# Tuning a nanobody against an Emticicia DUF2383 protein

The starting design was a 118-residue nanobody, modelled with all three CDR loops against a largely helical patch of its target, a DUF2383 domain-containing protein from Emticicia. All the structures and effects described here come from computer predictions, and none was measured.

Target sequence, possibly one domain of the protein: MQNNSKDILRELVSIFKINLSRARVYEKLLGMTANHDLNSHFQEQLNDSNRMVKELELIFNEAIEDSEKKVLFEDLQLSQPQFYFGMAQNSDNIPTIVISCKFGDEYLKGKYQKAMQFFDFRYFPKLKNIMNKYVSNIHHMMQVLEITFSDNKLLPS

Starting nanobody: EVQLQASGGGLVQPGGSLRLSCAASGIEINYFRWSWYRQAPGKQREVVATITIRGVTRYQDSVEGRFTISRDMAKNTVYLQMNSLKPEDTAVYFCNAFNVFDRGVQYWGQGTQVTVSS

Backbone model:
Amino acid sequence: MQNNSKDILRELVSIFKINLSRARVYEKLLGMTANHDLNSHFQEQLNDSNRMVKELELIFNEAIEDSEKKVLFEDLQLSQPQFYFGMAQNSDNIPTIVISCKFGDEYLKGKYQKAMQFFDFRYFPKLKNIMNKYVSNIHHMMQVLEITFSDNKLLPS
Amino acid sequence: EVQLQASGGGLVQPGGSLRLSCAASGIEINYFRWSWYRQAPGKQREVVATITIRGVTRYQDSVEGRFTISRDMAKNTVYLQMNSLKPEDTAVYFCNAFNVFDRGVQYWGQGTQVTVSS
Repeated sequence: MQNNSKDILRELVSIFKINLSRARVYEKLLGMTANHDLNSHFQEQLNDSNRMVKELELIFNEAIEDSEKKVLFEDLQLSQPQFYFGMAQNSDNIPTIVISCKFGDEYLKGKYQKAMQFFDFRYFPKLKNIMNKYVSNIHHMMQVLEITFSDNKLLPS
Repeated sequence: EVQLQASGGGLVQPGGSLRLSCAASGIEINYFRWSWYRQAPGKQREVVATITIRGVTRYQDSVEGRFTISRDMAKNTVYLQMNSLKPEDTAVYFCNAFNVFDRGVQYWGQGTQVTVSS
């Protein structure tokens, strides 16, 4: 199958929508805990999603005409990561929010890794650097969540 | 190394047609917004036609309906078909590739002269 700019833009719109949903969830988590170390990690993830949203908006402003925006952005079907972040947003139960974020973040990490494998990043050096960093940051966050919410381990006082 | 090779200019009578070509090497054309610019003697360079990554075209009012920008992915080449040429179309024409994914990165072809004279 031939790789073309239409497939790239659709994938970037998908990543954009995921990061919008993800940002709302990590912002919500900041309001739910007083643990400074954990909040520092949540803040980093929120900043990463907001940065990705901003960078993609800059690309869309150059690549997408106003007449095309409805077709590209109004796909009403949710991707798997959007579904998981939606579950997280709709819960007040911290363990439920955390597991939903882990699933959403695993899918998002996979989308970044696939994009980096599939796209010709000679044309996206800044976006490649951002995606590499965010894959690493997601991996680290998943480790922090694993330790913090494992059996019989509670947040340090 | 990126090179844009613009060609297809020449002398033509009013009402005639020319097709300009911009052959690209070192880049794949589907990653760029492509434009044709022109510059007449003593005038500023102006955009004439643009094609987006998604294939949406835009034209300067004075050429709309007469000029057509297009892409051939197999030949890695961008074209400007110029029909119903007028003396005021006389200019040096340049192709431009703008990297929409990495703002500030763009490439220019050398000019090709188009002269419309009776």

Residues are numbered sequentially along each chain, without an antibody numbering scheme. In CDR1, Ile27, Tyr31 and Phe32 gathered around the target's Tyr123. CDR2 faced an acidic stretch, with Arg54 and Arg58 forming salt bridges to the target's Glu68 and Glu65, respectively. In CDR3, Phe101 lay among the target's Ile8, Leu9, Leu12, Ile59 and Phe124, while Phe98, Val100 and Arg103 lined its Glu62.

Each variant was built on the baseline, the best design up to that point, and compared with it. Mutations always refer to the nanobody.

## Asn30Thr + Arg54Val + Val56Lys + Phe101Gly

Predicted binding was much weaker with these four mutations. Glycine left CDR3 only grazing the hydrophobic patch that Phe101 had covered, and Val54 gave up the salt bridge to the target's Glu68. Thr30 gained a hydrogen bond to the target's Ser5, and Lys56 rested against its Glu68. Removing the aromatic ring was a plausible cause, though the mutations could not be judged separately.

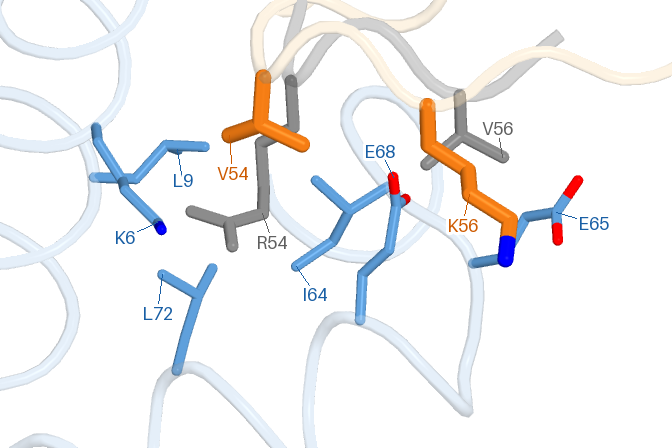
Arg54Val and Val56Lys near the target's Leu9, Ile64, Glu65 and Glu68, with old side chains in gray, new ones in orange and target residues in blue. The close-ups each come from a single predicted structure, whose polar contacts are dashed; a bond that most other predictions lack is treated as absent in the text.

## Ile27Pro + Asn30Thr + Phe98Met + Phe101Tyr

This combination was expected to hurt badly. The model could not place the nanobody reliably, so there were no new contacts to read. Proline may have distorted CDR1 beside the target's Tyr123, or the hydroxyl of Tyr101 may have been unwelcome among nonpolar side chains.

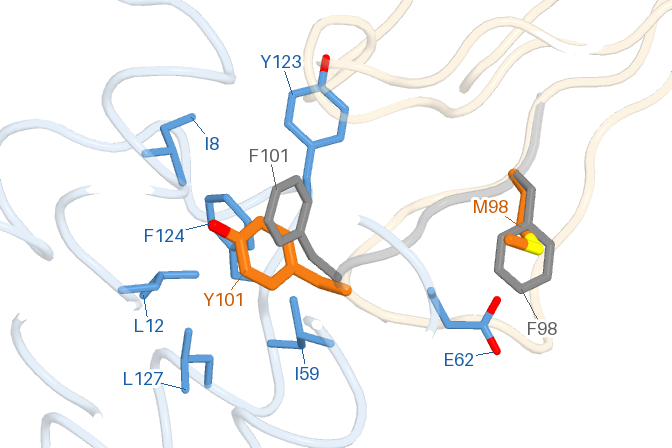
Phe101Tyr and Phe98Met laid onto the baseline pose, with the target's Ile8, Leu12, Ile59, Glu62 and Phe124.

## Ile27Leu + Arg54His + Arg58His + Phe101Leu

The modelled interaction got far weaker with this set, and the binding position was uncertain. Histidine is shorter than arginine and mostly uncharged at neutral pH, so it would probably not sustain the salt bridges to the target's Glu65 and Glu68. The side chain at 101 shrank too, leaving several possible explanations.

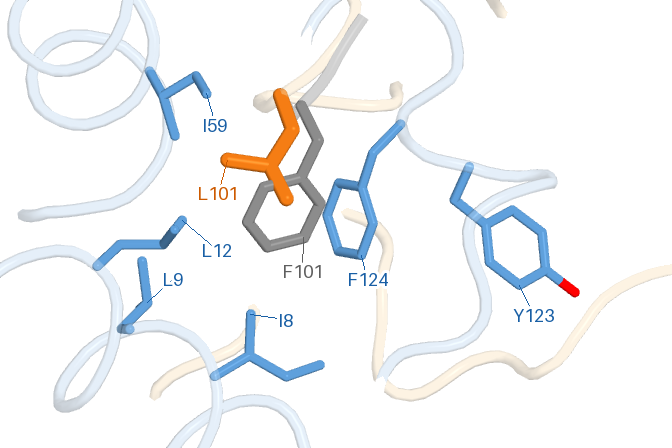
Phe101Leu laid onto the baseline pose, with the target's Ile8, Leu9, Leu12, Ile59, Tyr123 and Phe124.

## Phe32Leu

On its own, Phe32Leu was expected to reduce affinity sharply. Phe32 had leaned against the target's Tyr123, and with leucine no dependable complex emerged. Since both residues are hydrophobic, the ring's size or flat shape seemed to matter, either for meeting the tyrosine or for holding CDR1 in place.

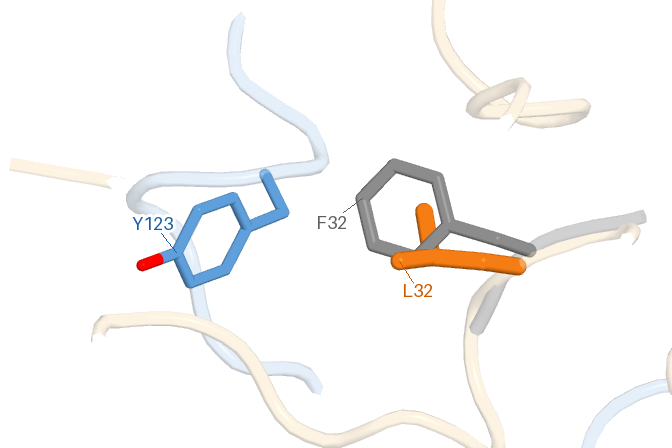
Phe32Leu beside the target's Tyr123.

## Val56Phe

Predicted binding was essentially unchanged by Val56Phe. Valine had touched the target's Glu65 and Glu68, whereas phenylalanine kept only Glu65. An acidic surface presumably had little to offer a larger nonpolar group, and the starting design remained the baseline.

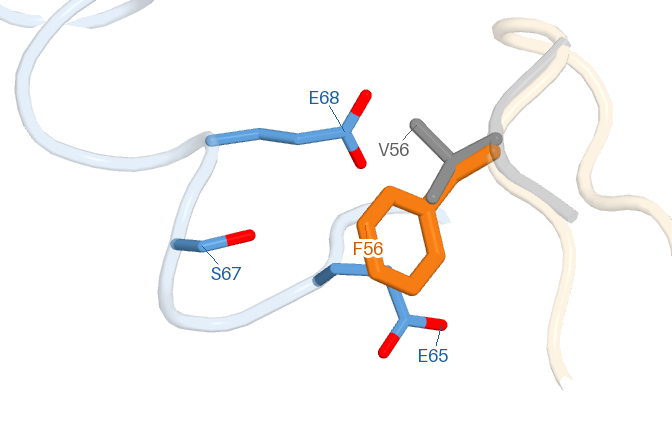
Val56Phe with the target's Glu65, Ser67 and Glu68.

## Arg54Leu + Phe98Arg

Together, these mutations improved predicted binding. Arg54 had paired with the target's Glu68 but also sat near its like-charged Arg10. Leucine gave up the salt bridge, removed that repulsion and nestled against the target's Lys6, Leu9, Ile64 and Glu68. Arg98 made only slight contact with the target's Glu62, where Phe98 had rested.

Nearby, the nanobody's Arg33 switched its salt bridge from Glu62 to Glu65, Thr52 gained a hydrogen bond to Glu68, and Ile53 reached Ala63. A better nonpolar fit at 54 may have contributed, but neither mutation was tested alone. Both entered the baseline.

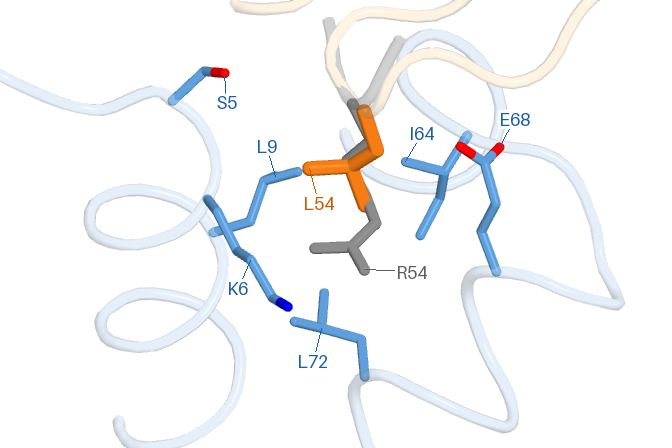
Arg54Leu among the target's Ser5, Lys6, Leu9, Ile64, Glu68 and Leu72.

## Arg58Lys + Phe101Leu

Predicted binding fell steeply with this pair. Lys58 kept the positive charge but lost the salt bridge to the target's Glu65. Leu101 held on to the target's Phe124 while losing Ile8, Leu9, Leu12 and Ile59. Both substitutions looked conservative, yet each new side chain apparently lacked the reach of the old one.

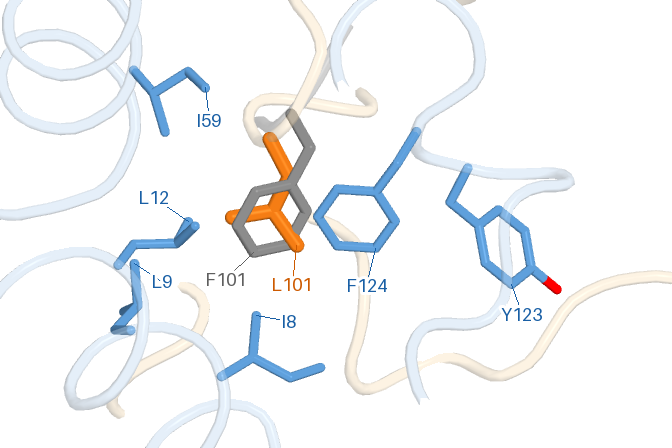
Phe101Leu with the target's Ile8, Leu9, Leu12, Ile59, Tyr123 and Phe124.

## Leu54Phe

Leu54Phe weakened the modelled interaction. The ring retained leucine's partners and added the target's Leu72, and Phe101 picked up the target's Ser5. However, the nanobody's Tyr31 lost contact with Phe124, and its Ile53 with Ala63. The extra bulk may have nudged the nanobody out of a better overall fit, so leucine stayed.

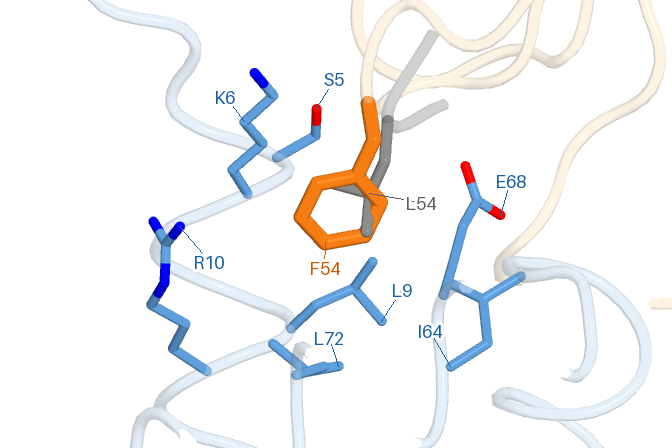
Leu54Phe with the target's Lys6, Leu9, Arg10, Ile64, Glu68 and Leu72.

## Phe101Leu

Made alone, Phe101Leu was expected to hurt a great deal. Once again, leucine kept only Phe124 of the target's hydrophobic cluster, and a new salt bridge from the nanobody's Arg103 to the target's Glu55 did not compensate. This mutation was therefore enough to cause a large predicted loss, most likely because leucine could not span the patch.

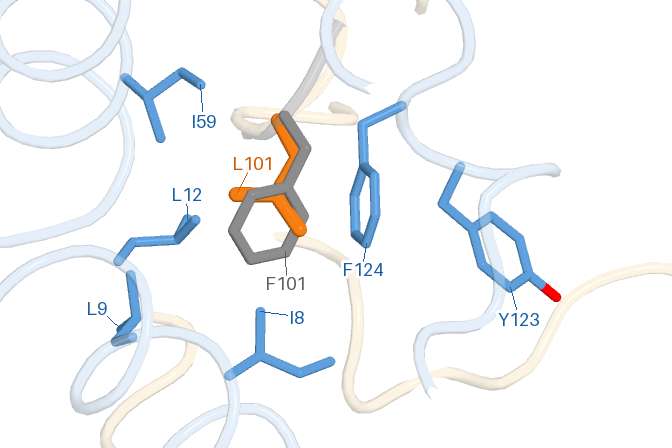
The single mutation Phe101Leu facing the target's Ile8, Leu9, Leu12, Ile59, Tyr123 and Phe124.

## Val56Arg

Val56Arg left predicted binding about where it was. Arginine added contact with the target's Glu65 and a backbone hydrogen bond with its Glu68, but formed no salt bridge with either. Like the phenylalanine result, this suggested a tolerant position, and the baseline kept valine.

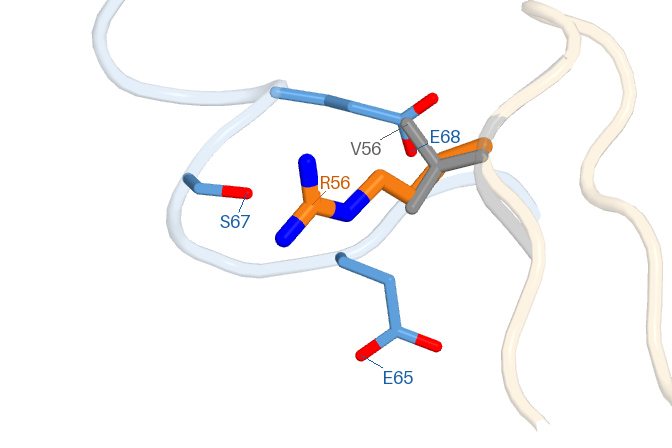
Val56Arg beside the target's Glu65, Ser67 and Glu68.

## Thr52Asn

Predicted binding was stronger with Thr52Asn. Threonine had both touched and hydrogen-bonded to the target's Glu68, and asparagine kept just the hydrogen bond. Its amide might meet the carboxylate at a better angle, but the contacts did not explain the gain. Asn52 was carried forward.

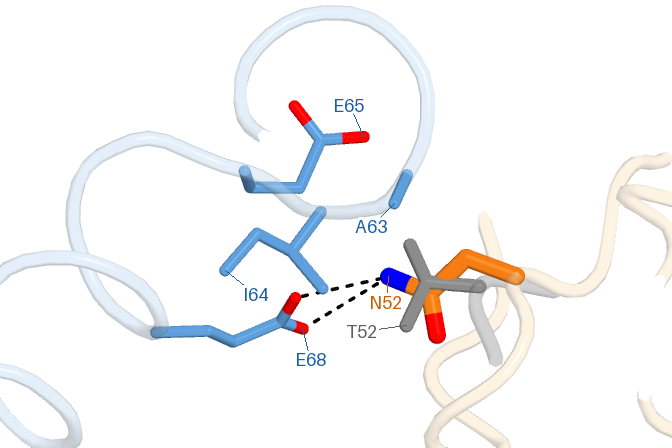
Thr52Asn with the target's Ala63, Ile64, Glu65 and Glu68.

## Asn30Tyr + Phe32Ser

These CDR1 mutations greatly reduced predicted binding, and the model found no convincing placement. Asn30 had made a backbone hydrogen bond with the target's Ser5, and Phe32 had met its Tyr123. The result fitted the earlier hint that position 32 needed its ring, although Tyr30 could also have contributed.

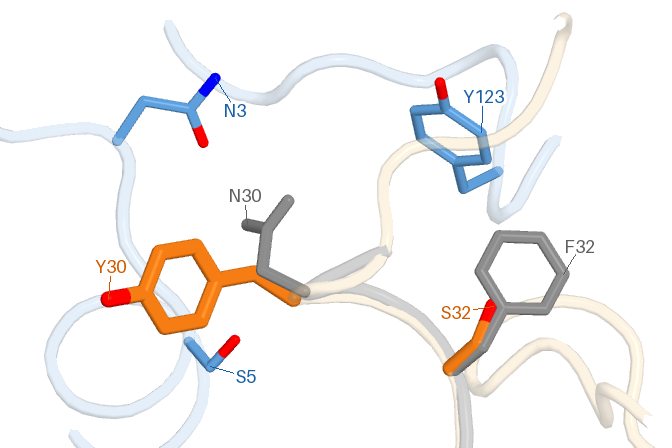
Asn30Tyr and Phe32Ser laid onto the baseline pose, with the target's Asn3, Ser5 and Tyr123.

## Ile27Gln + Arg58Ser

This pair was expected to reduce affinity. Gln27 stayed against the target's Tyr123 and added a hydrogen bond to it. Ser58, however, had no lasting contact with the target, and the salt bridges from both Arg58 and the nanobody's Arg33 to Glu65 disappeared. Leaving that glutamate without its partners was the likelier cause, though it was not isolated.

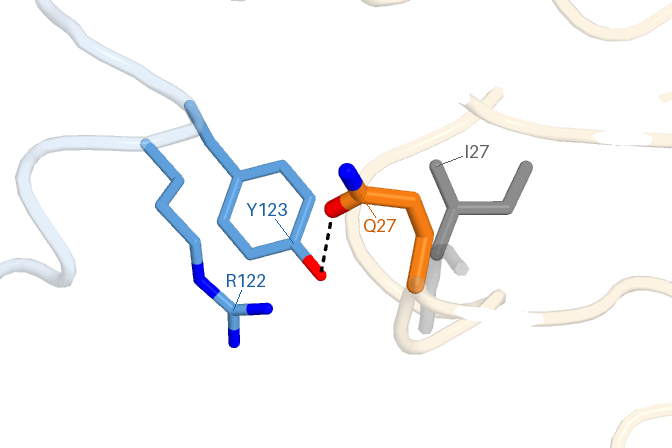
Ile27Gln beside the target's Arg122 and Tyr123.

## Asp102Asn + Arg103Ile

The modelled interaction got stronger with these neighboring CDR3 mutations. Asn102 touched the target's Pro125, as aspartate had, while position 103 moved its contact from the target's Leu58 to Glu62. Neither old charge was in a salt bridge with the target, so neutral residues may have been easier to bury. Both were kept, with their individual shares unknown.

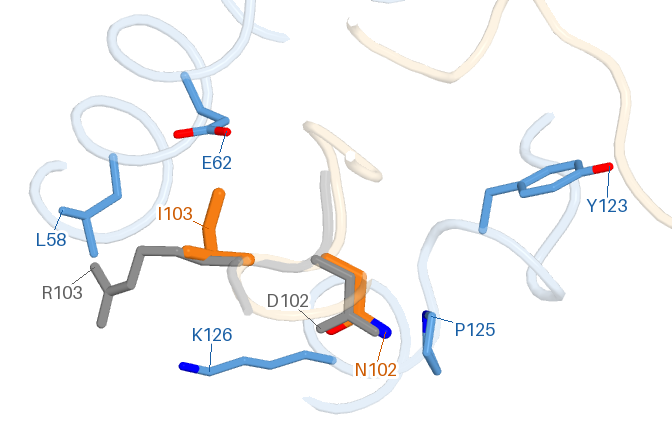
Arg103Ile and Asp102Asn with the target's Leu58, Glu62, Tyr123, Pro125 and Lys126.

## Tyr31Leu

Tyr31Leu made no appreciable difference to predicted binding. Tyrosine had hydrogen-bonded to the target's Asn4 and touched its Ile8, Tyr123 and Phe124. Leucine retained only Tyr123, while the nanobody's Asn30 gained a hydrogen bond to the backbone of the target's Asn3. The ring at 31 seemed more dispensable than the one at 32, but tyrosine remained in the baseline.

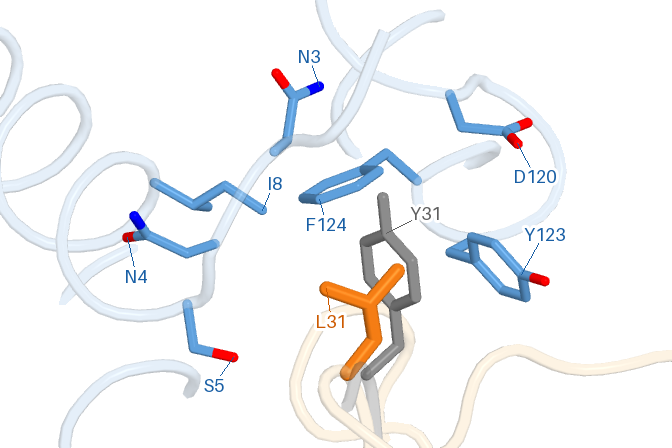
Tyr31Leu with the target's Asn3, Asn4, Ser5, Ile8, Tyr123 and Phe124.

## Ile53Leu + Asn99Tyr

Predicted binding was far weaker for this variant, whose position on the target could not be established. Ile53 had fitted against the target's Ser5, Leu9 and Ala63, and Asn99 had hydrogen-bonded to the backbone of its Tyr123. A bulky tyrosine could have broken that bond, or leucine's different branching could have spoiled the fit at 53.

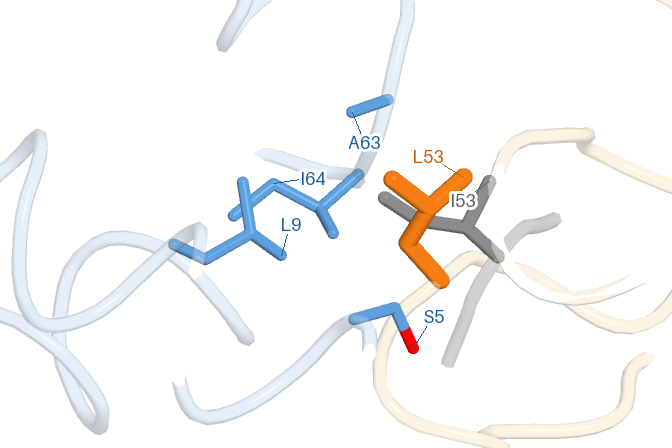
Ile53Leu among the target's Ser5, Leu9, Ala63 and Ile64.

## Arg98Pro + Phe101Thr

These two mutations were expected to hurt severely, and no trustworthy complex was obtained. In the baseline, Arg98 by now formed a salt bridge with the target's Glu62. Proline removed that charge and may have strained CDR3, while threonine was probably too small and polar for the hydrophobic patch.

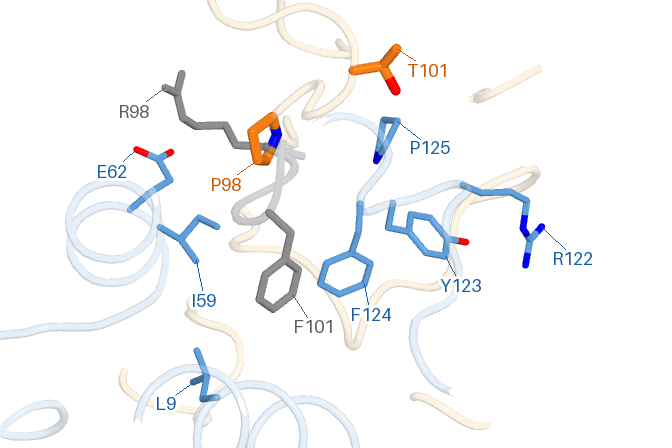
Phe101Thr and Arg98Pro laid onto the baseline pose, with the target's Leu9, Ile59, Glu62, Tyr123 and Phe124.

## Asn30Val + Ile53Val + Val56Ser + Phe101Trp

This set was expected to enhance affinity. Trp101 kept the target's Ile8, Leu12, Ile59 and Phe124, and also reached Leu9 and Tyr123, which Phe101 had not touched in the baseline. Ser56 turned a simple contact with the target's Glu68 into a hydrogen bond. Val30 preserved the backbone bond with the target's Ser5, Val53 lost Leu9 but held Ser5 and Ala63, and Leu54 gained Ser5.

Fuller coverage by tryptophan was an attractive explanation, though no variant separated it from the other three mutations. All four were carried forward.

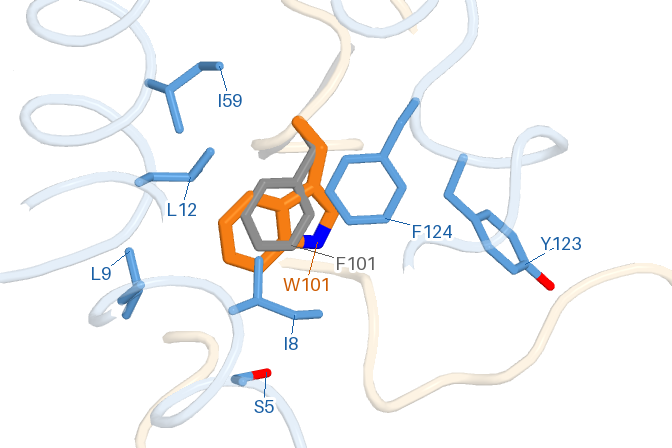
Phe101Trp among the target's Ser5, Ile8, Leu9, Leu12, Ile59, Tyr123 and Phe124.

## The final design

That last variant was the best overall, with a confidently modelled interface and much stronger predicted binding than the start. It carried Asn30Val + Thr52Asn + Ile53Val + Arg54Leu + Val56Ser + Phe98Arg + Phe101Trp + Asp102Asn + Arg103Ile.

Final nanobody: EVQLQASGGGLVQPGGSLRLSCAASGIEIVYFRWSWYRQAPGKQREVVATINVLGSTRYQDSVEGRFTISRDMAKNTVYLQMNSLKPEDTAVYFCNARNVWNIGVQYWGQGTQVTVSS

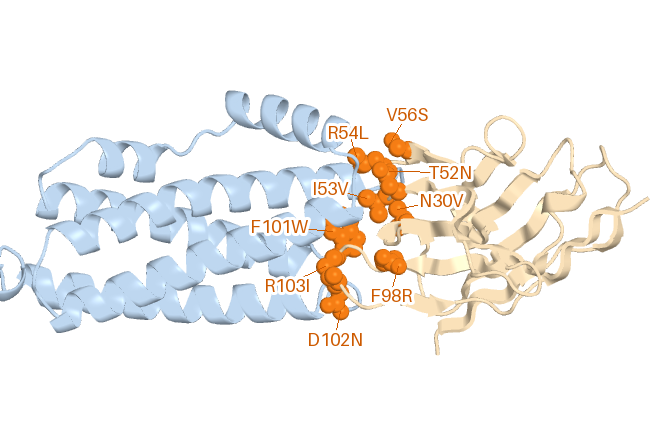
The final complex, with the target in pale blue, the nanobody in pale orange and side chains that differ from the start as orange spheres.

## What this target wants from a binder

The predictions favored a large, mostly nonpolar aromatic at nanobody position 101, phenylalanine or tryptophan, covering the target's Ile8, Leu9, Leu12, Ile59 and Phe124. Leucine fell short there, and glycine, threonine and tyrosine appeared only in combinations that fared poorly. Beside the target's Tyr123, the models favored keeping Phe32. Asn99, which bonded to that tyrosine's backbone, also looked worth preserving, on less direct evidence.

Along the target's acidic stretch, the better-predicted designs offered Arg98 to Glu62, Arg58 to Glu65, and the neutral hydrogen-bond donors Asn52 and Ser56 to Glu68. They also had leucine at 54, against the target's Leu9 and Ile64, and uncharged residues at 102 and 103. Of these choices, only Asn52 showed a predicted gain on its own. Positions 31 and 56 tolerated the single substitutions tried.

The predictions argued against shrinking the rings at 32 and 101 or enlarging Leu54 to phenylalanine. More tentatively, they discouraged shortening Arg58 or putting proline at 27 or 98.